# Reading an antibody against a small spore protein

## The problem the site poses

The target is small, acid-soluble spore protein H from Eubacteriales, one of a family of small proteins found in bacterial spores. It presents an awkward surface: acidic side chains lie close to greasy ones such as tryptophan, isoleucine and valine, with lysines scattered among them. Where should a binder place charge, where should it place bulk, and where is a small polar group enough?

The binder is an antibody Fv with a heavy chain (HC) and a light chain (LC), each numbered sequentially from its first residue. All structures and binding outcomes here are computed predictions; none has been measured.

Target sequence: MDAARAQQIIESDQVIEVLHEGSPVWIEKVMDNNMAHVSYIHTKEEKDVPLYMLVEKELPKNFH

Starting binder, HC and LC: VH: QVQLQESGPGLVQPSQSLSITCTVSGFDLSYRRIHWVRQSPGKGLEWLGVIRASDVPYYNAAFISRLSISKDNSKSQVFFKMNSLQTNDTAIYFCVRFVNYFLGFAYWGQGTLVTVSA VL: DVLMTQTPLSLPVSLGDQASISCRSSQTLQLSEDVYLLEWYLQKPGQSPKLLIYKASNRASGVPDRFSGSGSGTDFTLKISRVEAADLGVYYCFQSVSKPETFGGGTKLEIK

The predicted pose of the binder on its target:
């Protein structure tokens, strides 16, 4: 994803699930140079990753 | 070590404004969101709003007309202001760090009691 | 806003009893397939609330296995298989799927 979309996700009224290498991450901050500071939800590890490596998960069709 | 501490006035008269300062330590406030929650005997826990890492607040619609949240990252402080207090605003006010949807509200301040009385 | 309705409001028990607390939301709390952003908190007198259950059914670190969460969609249950004195206090359900995040009205677990 790009920086504008990552920032929209952080500010969204709805939780949007984001994956890094298939693992759920929490975006803590969008950084310069097309990077994001993330925390891995299951391990609590924190890491700077390229924004292009972040993938948002589509909501199921029956979400309200 | 993550810590949050609220500092408030204790006693406020009806129609006056409430100001509470949350001082945080053990994390960088420019990277984290801080939420405000209050607890009253009549309504239990109520979520009031959040200040994001980007300094953009979001308020519960029930409070939006009288609530303002801001922060100073360099001082590690979050500022809560609520106008036009009434006696039913008597509550314990908490600043809280939401970690993520796995850990929820893992870090709470001790709370500050605010009494609104004529 | 997502309305969170807890029942009962007060739950008197004897120590050693099983307790069951219900939480119903006005909208689905589903984030994704099999993931529901429903949490349970316990607040003991004079303390801040503490997380017991996240994602409807997962125990937080250090929470005894006598606590169990279940449910899906809009209907969720917290069970305590054998109540101890340390379990007394007010239980809140909480949703974080949609802003504003909302709490249930609370259930006071108390001695008969």
């Amino acid at each position: 994803m790009d920086a504008a979309r990552a920032q929209q996700i952080i500010e969204s009224d709805q939780v949007i699930e984001v994956l890094h290498e298939g693992s759920p991450v929490w975006i803590e901050k969008v950084m310069d140079n097309n990077m994001a500071h993330v925390s891995y939800i299951h391990t609590k590890e924190e890491k700077d990753v390229p924004l292009y490596m972040l993938v948002e998960k589509e909501l199921p069709k029956n979400f309200h | 070590q993550v810590q949050l501490q609220e500092s408030g006035p204790g006693l406020v008269q009806p129609s006056q404004s409430l100001s509470i300062t949350c001082t945080v330590s053990g994390f960088d406030l420019s990277y984290r969101r801080i939420h405000w929650v209050r607890q009253s005997p009549g309504k239990g826990l109520e979520w009031l709003g959040v200040i994001r890492a980007s300094d953009v607040p979001y308020y519960n619609a029930a409070f939006i007309s009288r609530l303002s949240i801001s922060k100073d990252n360099s001082k590690s402080q979050v500022f809560f202001k609520m106008n036009s207090l009434q006696t039913n605003d008597t509550a314990i006010y908490f600043c809280v760090r939401f970690v993520n949807y796995f850990l929820g509200f893992a870090y709470w301040g001790q709370g500050t009691l605010v009494t609104v009385s004529a | 806003d997502v309305l969170m309705t807890q029942t009962p409001l007060s739950l008197p028990v004897s120590l050693g009893d099983q307790a069951s607390i219900s939480c119903r939301s006005s909208q689905t709390l589903q984030l994704s397939e099999d993931v529901y952003l429903l949490e349970w908190y316990l607040q003991k007198p004079g303390q801040s609330p503490k997380l017991l259950i996240y994602k409807a059914s997962n125990r937080a670190s250090g929470v005894p296995d006598r606590f169990s969460g279940s449910g899906s969609g809009t209907d969720f249950t917290l069970k305590i298989s054998r109540v101890e004195a340390a379990d007394l206090g007010v239980y809140y359900c909480f949703q974080s799927v949609s802003k504003p995040e909302t709490f249930g009205g609370g259930t006071k677990l108390e001695i008969k």

The modelling does not settle on a reliable placement for this starting binder, which is the first parent sequence. Until a placement emerges, contacts cannot explain an outcome.

## The HC loops and the LC rim

Round 1. What consequence do tryptophan in place of HC Tyr31 (first loop), asparagine in place of HC Val56 (second loop) and leucine in place of LC Ser96 (third loop) have for predicted binding to the target?

Result: Almost none; predicted binding is about unchanged, and the parent sequence stays. Tryptophan keeps an aromatic ring at 31, while the other two mutations swap polarity in opposite directions. With no reliable placement before or after, the contacts cannot say whether these effects cancel or simply do not matter.

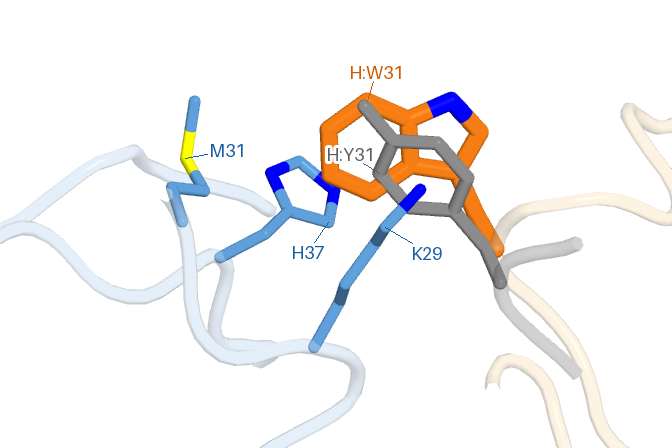
Tryptophan in place of HC Tyr31, with the old side chain in gray, the new one in orange and target residues Lys29, Met31 and His37 in blue. These views use one predicted model apiece and draw its polar contacts as dashes; a bond that most other predictions lack is treated as absent in the text.

Round 2. How does the variant with serine in place of HC Arg32 (first loop), valine in place of HC Tyr101 and glycine in place of HC Leu103 (both third loop) fare against the parent sequence?

Result: It is predicted to fare worse, so the parent sequence stays. The mutations remove a positive charge, an aromatic ring and a greasy side chain. All three replacements are smaller, so the loops may simply offer the target less to hold; that is an inference, and the round cannot say which loss matters most.

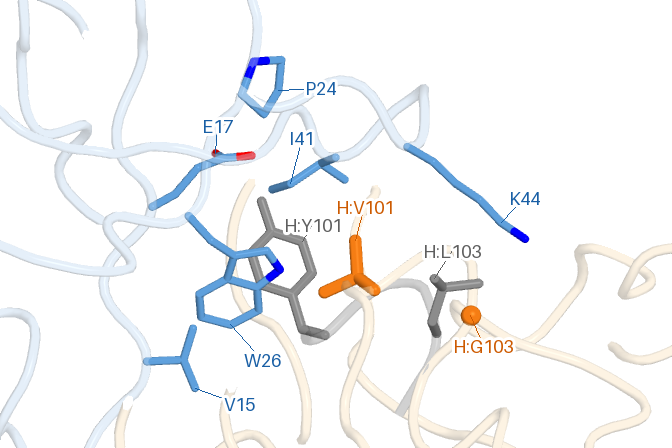
Valine in place of HC Tyr101 and glycine in place of HC Leu103, near target residues Val15, Glu17, Pro24, Trp26, Ile41 and Lys44.

Round 3. Is predicted binding preserved with arginine in place of HC Ser54 (second loop) and phenylalanine in place of HC Asn100 (third loop)?

Result: No, it is predicted to be reduced, and the parent sequence stays. Both new side chains are much larger than the old ones, so crowding is a possible cause. Neither version has a reliable placement to test that idea, and the two mutations are not separated.

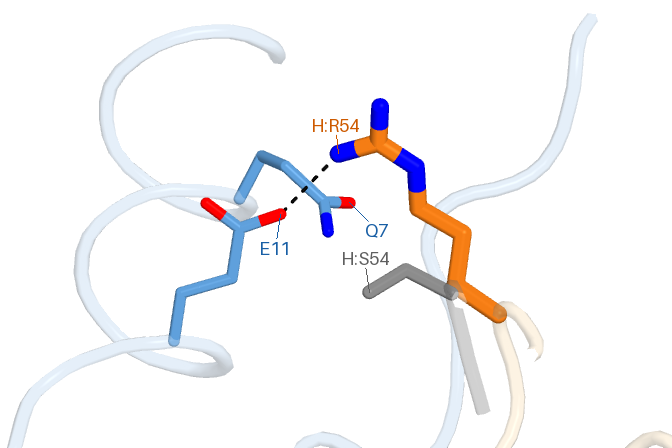
Arginine in place of HC Ser54, near target residues Gln7 and Glu11.

Round 4. Does the binder become less sticky toward the target, by prediction, with lysine in place of HC Arg33 (first loop), lysine in place of HC Tyr101 (third loop) and leucine in place of LC Gln30 (first loop)?

Result: Yes, less sticky by prediction; the parent sequence stays. Position 33 keeps its positive charge, position 101 trades an aromatic ring for a charge, and LC position 30 turns greasy. No modelled contacts are available to show which change is responsible.

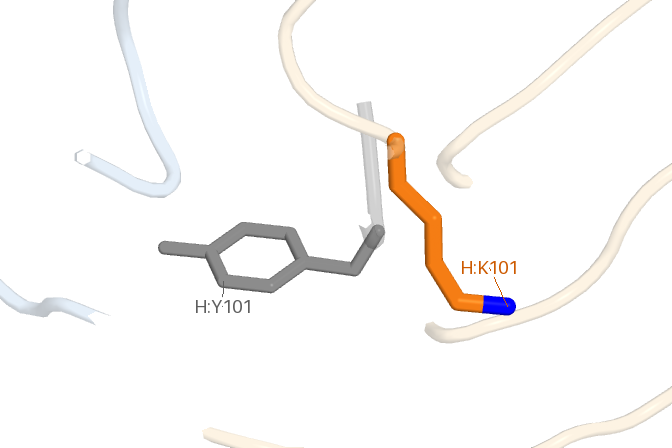
Lysine in place of HC Tyr101, with the old binder laid onto the new pose; no target residue is close enough to be drawn.

## The first and second HC loops

Round 5. What consequence does asparagine in place of HC Ser30, in the first loop, have for predicted binding?

Result: Essentially none, and the parent sequence stays. Serine and asparagine are both small, polar and uncharged, which may be why the swap passes almost unnoticed. The placement is still unsettled, so this remains an inference.

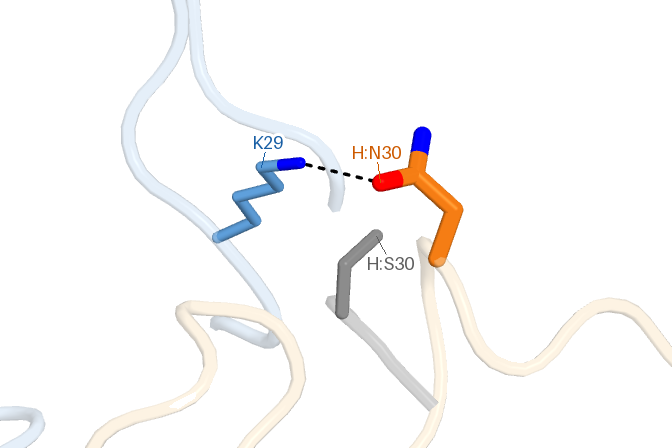
Asparagine in place of HC Ser30, near target residue Lys29.

Round 6. How does the variant with arginine in place of HC Tyr58, in the second loop, fare against the parent sequence?

Result: It is predicted to fare better, and it becomes the new parent sequence. The modelling now gives a usable placement, yet Arg58 itself makes no lasting contact with the target. Its positive charge may suit the acidic surroundings, but the contacts do not explain the gain. As the only mutation in the round, it does own the result.

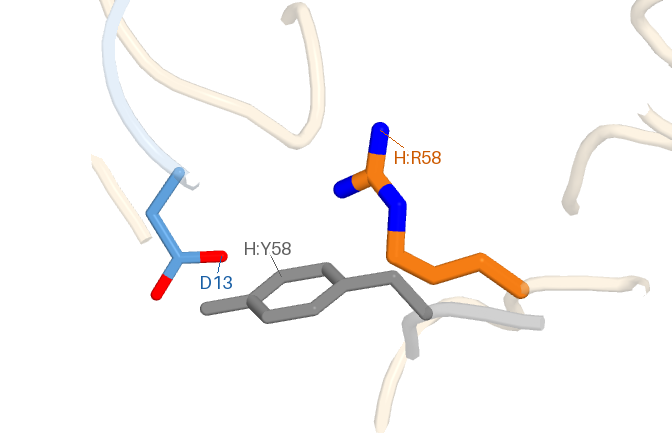
Arginine in place of HC Tyr58, near target residue Asp13.

Round 7. Is predicted binding preserved with tyrosine in place of HC Arg32 (first loop) and glutamine in place of HC Arg52 (second loop)?

Result: No, it is predicted to be reduced, and the parent sequence stays. In the parent, Arg32 rests against target Glu28 and Glu46 and forms a salt bridge with Glu46, while Arg52 only grazes target Glu11. The variant has no dependable placement. Losing the positive charge beside two glutamates is a likely contributor, though both arginines change together.

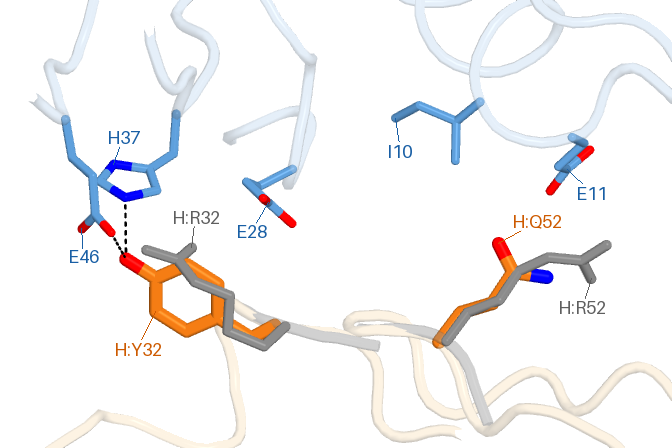
Tyrosine in place of HC Arg32 and glutamine in place of HC Arg52, near target residues Ile10, Glu11, Glu28, His37 and Glu46.

## The third HC loop and its neighbours

Round 8. Does the binder become less sticky toward the target, by prediction, with proline in place of HC Leu103, in the third loop?

Result: Yes, much less sticky by prediction, and the parent sequence stays. Leu103 lies against target Lys44, and the variant loses any dependable placement. Proline offers a smaller greasy surface, which may contribute, but one contact with a lysine seems too little to explain so large a drop.

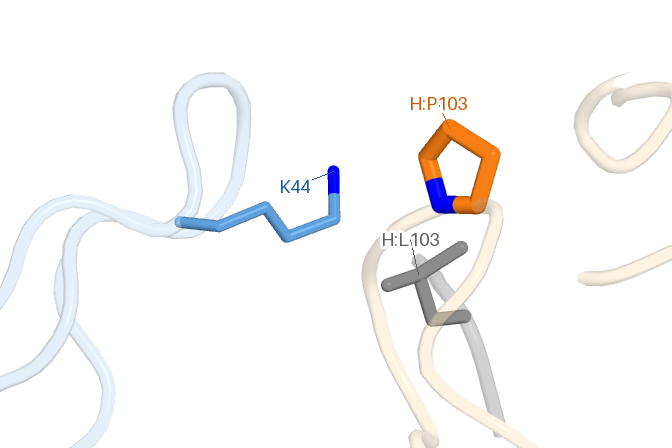
Proline in place of HC Leu103, with the variant laid onto the earlier design's pose, near target residue Lys44.

Round 9. What consequence do glutamine in place of HC Arg32 and asparagine in place of LC Gln27, each in its chain's first loop, have for predicted binding?

Result: Predicted binding becomes weaker, and the parent sequence stays. Arg32 again gives up its salt bridge with target Glu46 and its contact with Glu28, whereas LC Gln27 has no lasting contact to lose. Glutamine is polar but uncharged, so it cannot replace the salt bridge; this probably matters, although the LC mutation is not ruled out.

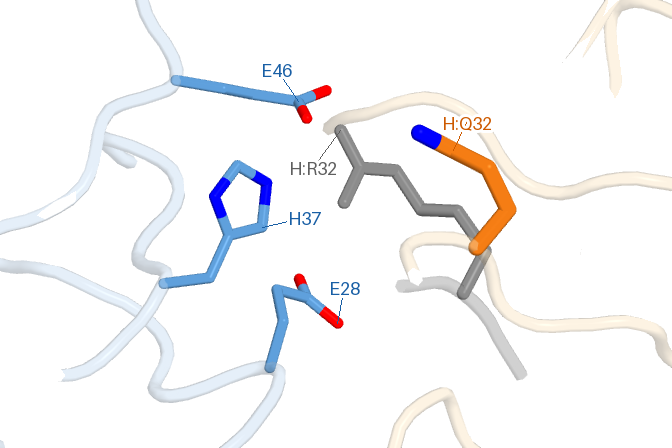
Glutamine in place of HC Arg32, near target residues Glu28, His37 and Glu46.

Round 10. How does the variant with asparagine in place of HC Tyr101 and phenylalanine in place of LC Ser98, each in its chain's third loop, fare against the parent sequence?

Result: It is predicted to fare far worse, and the parent sequence stays. Tyr101 lies against target Val15, Trp26 and Ile41 and hydrogen-bonds to Glu17; LC Ser98 lightly meets Asp13 and Gln14. Asparagine has no aromatic ring to cover that greasy patch, a plausible cause, but the bulky LC mutation may share the blame.

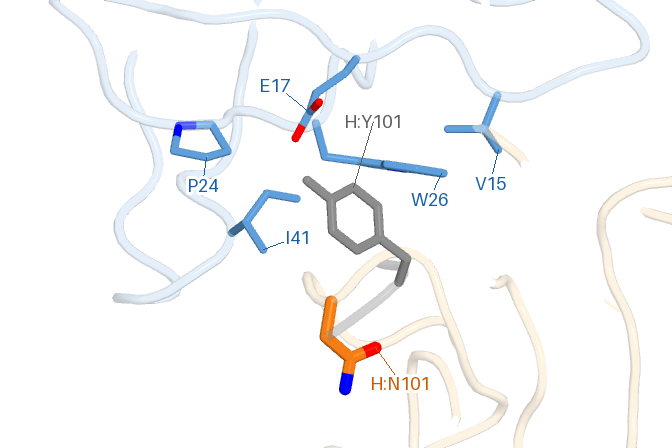
Asparagine in place of HC Tyr101, with the variant laid onto the earlier design's pose, near target residues Val15, Glu17, Pro24, Trp26 and Ile41.

Round 11. Is predicted binding preserved with glycine in place of HC Arg33 (first loop), leucine in place of HC Val99 (third loop) and threonine in place of LC Ser32 (first loop)?

Result: No, it is predicted to be reduced, and the parent sequence stays. Arg33 lies against target Trp26, and its side chain hydrogen-bonds to the backbone of Ile27. Val99 and LC Ser32 make only light contacts. Glycine has no side chain to do Arg33's work, which is the likeliest loss, though the round does not isolate it.

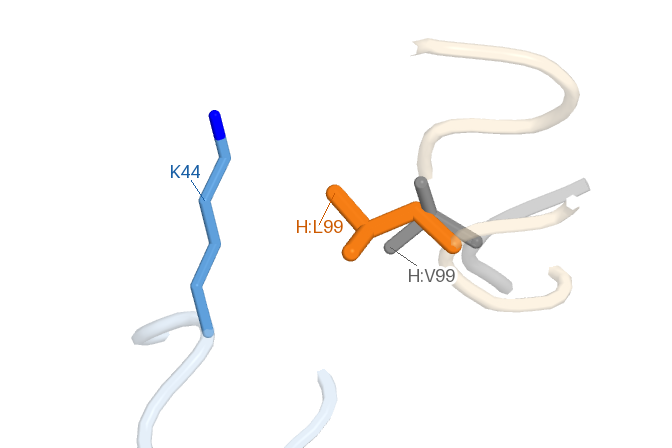
Leucine in place of HC Val99, near target residue Lys44.

## The acidic patch and the helix

Round 12. Does the binder become less sticky toward the target, by prediction, with lysine in place of HC Arg32 (first loop), phenylalanine in place of HC Arg52 (second loop) and asparagine in place of LC Glu33 (first loop)?

Result: No, it becomes much stickier by prediction, and this variant is the new parent sequence. Lys32 forms salt bridges with both target Glu28 and Glu46. Phe52 covers Ile10 and Glu11, where Arg52 only grazed Glu11. Arg58 now forms a salt bridge with Asp13 and hydrogen-bonds to the backbone of Glu11. LC position 33 has no lasting contact before or after. Phenylalanine's greasy ring probably suits Ile10, but the gain belongs to the three mutations jointly.

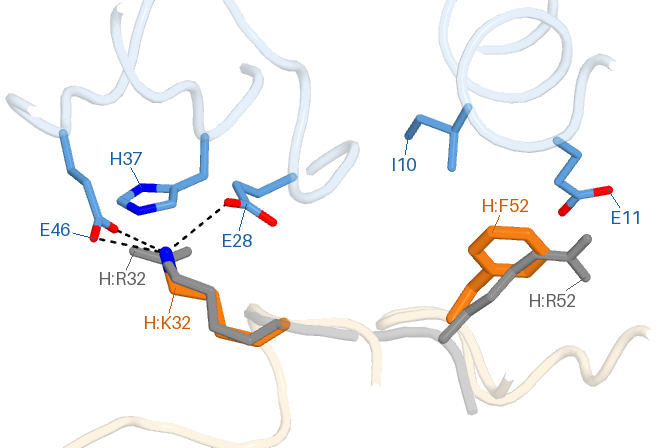
Lysine in place of HC Arg32 and phenylalanine in place of HC Arg52, near target residues Ile10, Glu11, Glu28, His37 and Glu46.

Round 13. What consequence do asparagine in place of HC Val56 (second loop) and valine in place of HC Asn100 (third loop) have for predicted binding?

Result: Predicted binding becomes stronger, and this variant is the new parent sequence. Asn56 hydrogen-bonds to target Glu11, which Val56 merely brushed. Val100 keeps Asn100's contacts with Trp26 and Ile41 and adds Ser39. Nearby, Ser54 gains a hydrogen bond to Gln7, and Tyr101 moves from Val15, Trp26 and Ile41 to His42 and Thr43. Asparagine's polar side chain can bond to Glu11 as valine's cannot, a likely part of the gain, but the mutations are not separated.

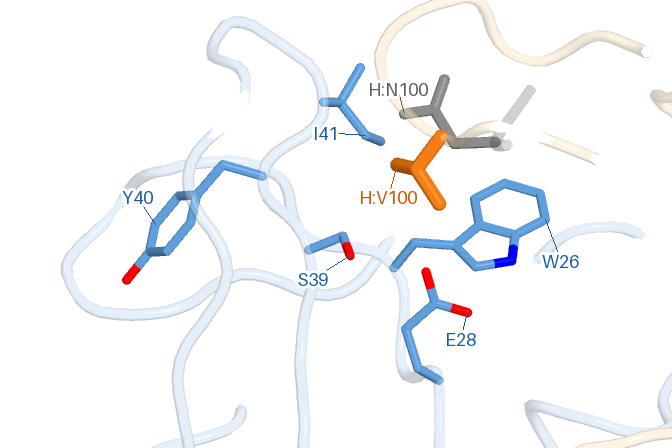
Valine in place of HC Asn100, near target residues Trp26, Glu28, Ser39, Tyr40 and Ile41.

## The LC rim and the strand face

Round 14. How does the variant with serine in place of LC Gln27, in the first loop, fare against the parent sequence?

Result: It is predicted to fare about equally, and the parent sequence stays. Gln27 only skims target Gln14, and Ser27 has no lasting contact. There was probably little to lose.

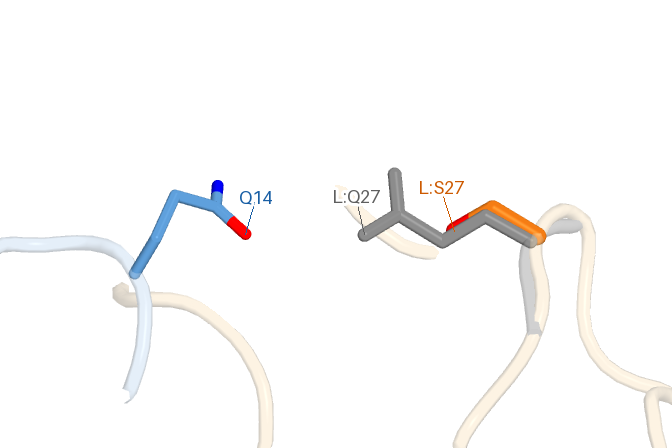
Serine in place of LC Gln27, near target residue Gln14.

Round 15. Is predicted binding preserved with tyrosine in place of HC Ala53 (second loop), and tryptophan in place of HC Val100 and asparagine in place of HC Tyr101 (both third loop)?

Result: No, it is predicted to be greatly reduced, and the parent sequence stays. Tyr53 actually gains contacts, reaching target Gln7, Ile10, Lys29 and Val30. Trp100 keeps Trp26 but leaves Ser39 and Ile41, and Asn101 touches Ile41 instead of His42, Thr43 and Lys44. Elsewhere, Tyr31 loses Met31 and Leu103 loses Ile41. Tryptophan may be too large for valine's place, but the three mutations cannot be told apart.

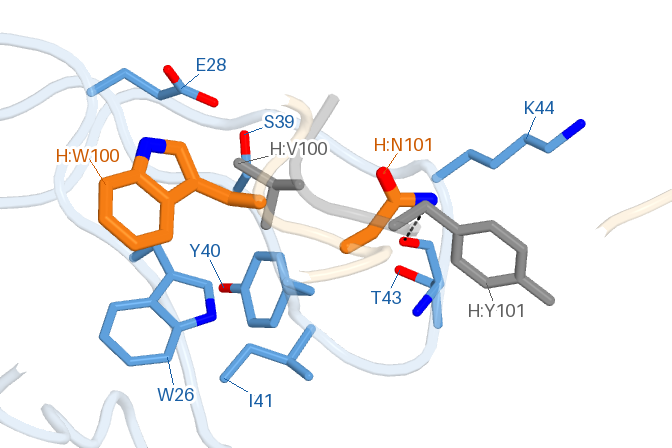
Tryptophan in place of HC Val100 and asparagine in place of HC Tyr101, near target residues Trp26, Glu28, Ser39, Tyr40, Ile41, Thr43 and Lys44.

## What this target wants from a binder

The overall best is the variant from round 13, predicted to bind far better than the starting binder.

Best binder, HC and LC: VH: QVQLQESGPGLVQPSQSLSITCTVSGFDLSYKRIHWVRQSPGKGLEWLGVIFASDNPRYNAAFISRLSISKDNSKSQVFFKMNSLQTNDTAIYFCVRFVVYFLGFAYWGQGTLVTVSA VL: DVLMTQTPLSLPVSLGDQASISCRSSQTLQLSNDVYLLEWYLQKPGQSPKLLIYKASNRASGVPDRFSGSGSGTDFTLKISRVEAADLGVYYCFQSVSKPETFGGGTKLEIK

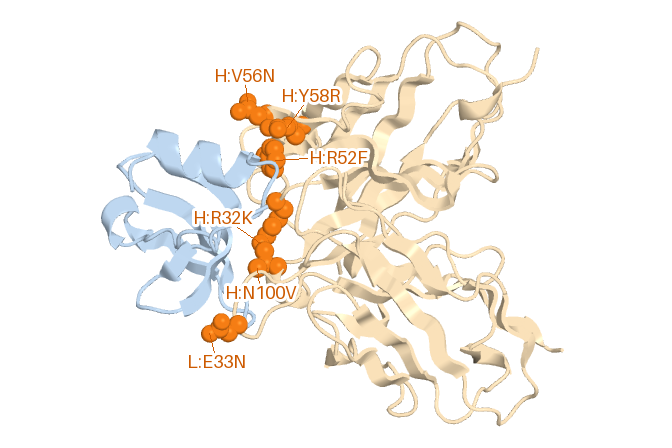
The whole final complex, with the target in pale blue, the binder in pale orange and the side chains that differ from the start as orange spheres.

The predictions favor positive charge opposite the target's acids. HC position 32 wants lysine or arginine near Glu28 and Glu46; serine, tyrosine and glutamine all fare worse there, though never alone. Arginine at 58 is the one gain a single mutation earns, and in the final model it pairs with Asp13.

Along the helix, phenylalanine at 52 suits Ile10, and small polar side chains at 54 and 56 reach Gln7 and Glu11. Arginine at 54 appears only in a weaker pair.

Around Trp26 and Ile41, the predictions favor keeping Arg33, compact valine at 100, tyrosine at 101 and leucine at 103. Avoid proline at 103, which does great harm on its own. Be wary of phenylalanine or tryptophan at 100, and of valine, lysine or asparagine at 101, with the caution that these were always combined with other mutations.

On the LC, Leu31 and Leu37 cover Val15, while Lys99 meets Asp13; these contacts were never tested by mutation. Position 27 appears free to vary. Finally, added contacts are not enough: tyrosine at 53 gains several in a variant that is predicted to bind far worse.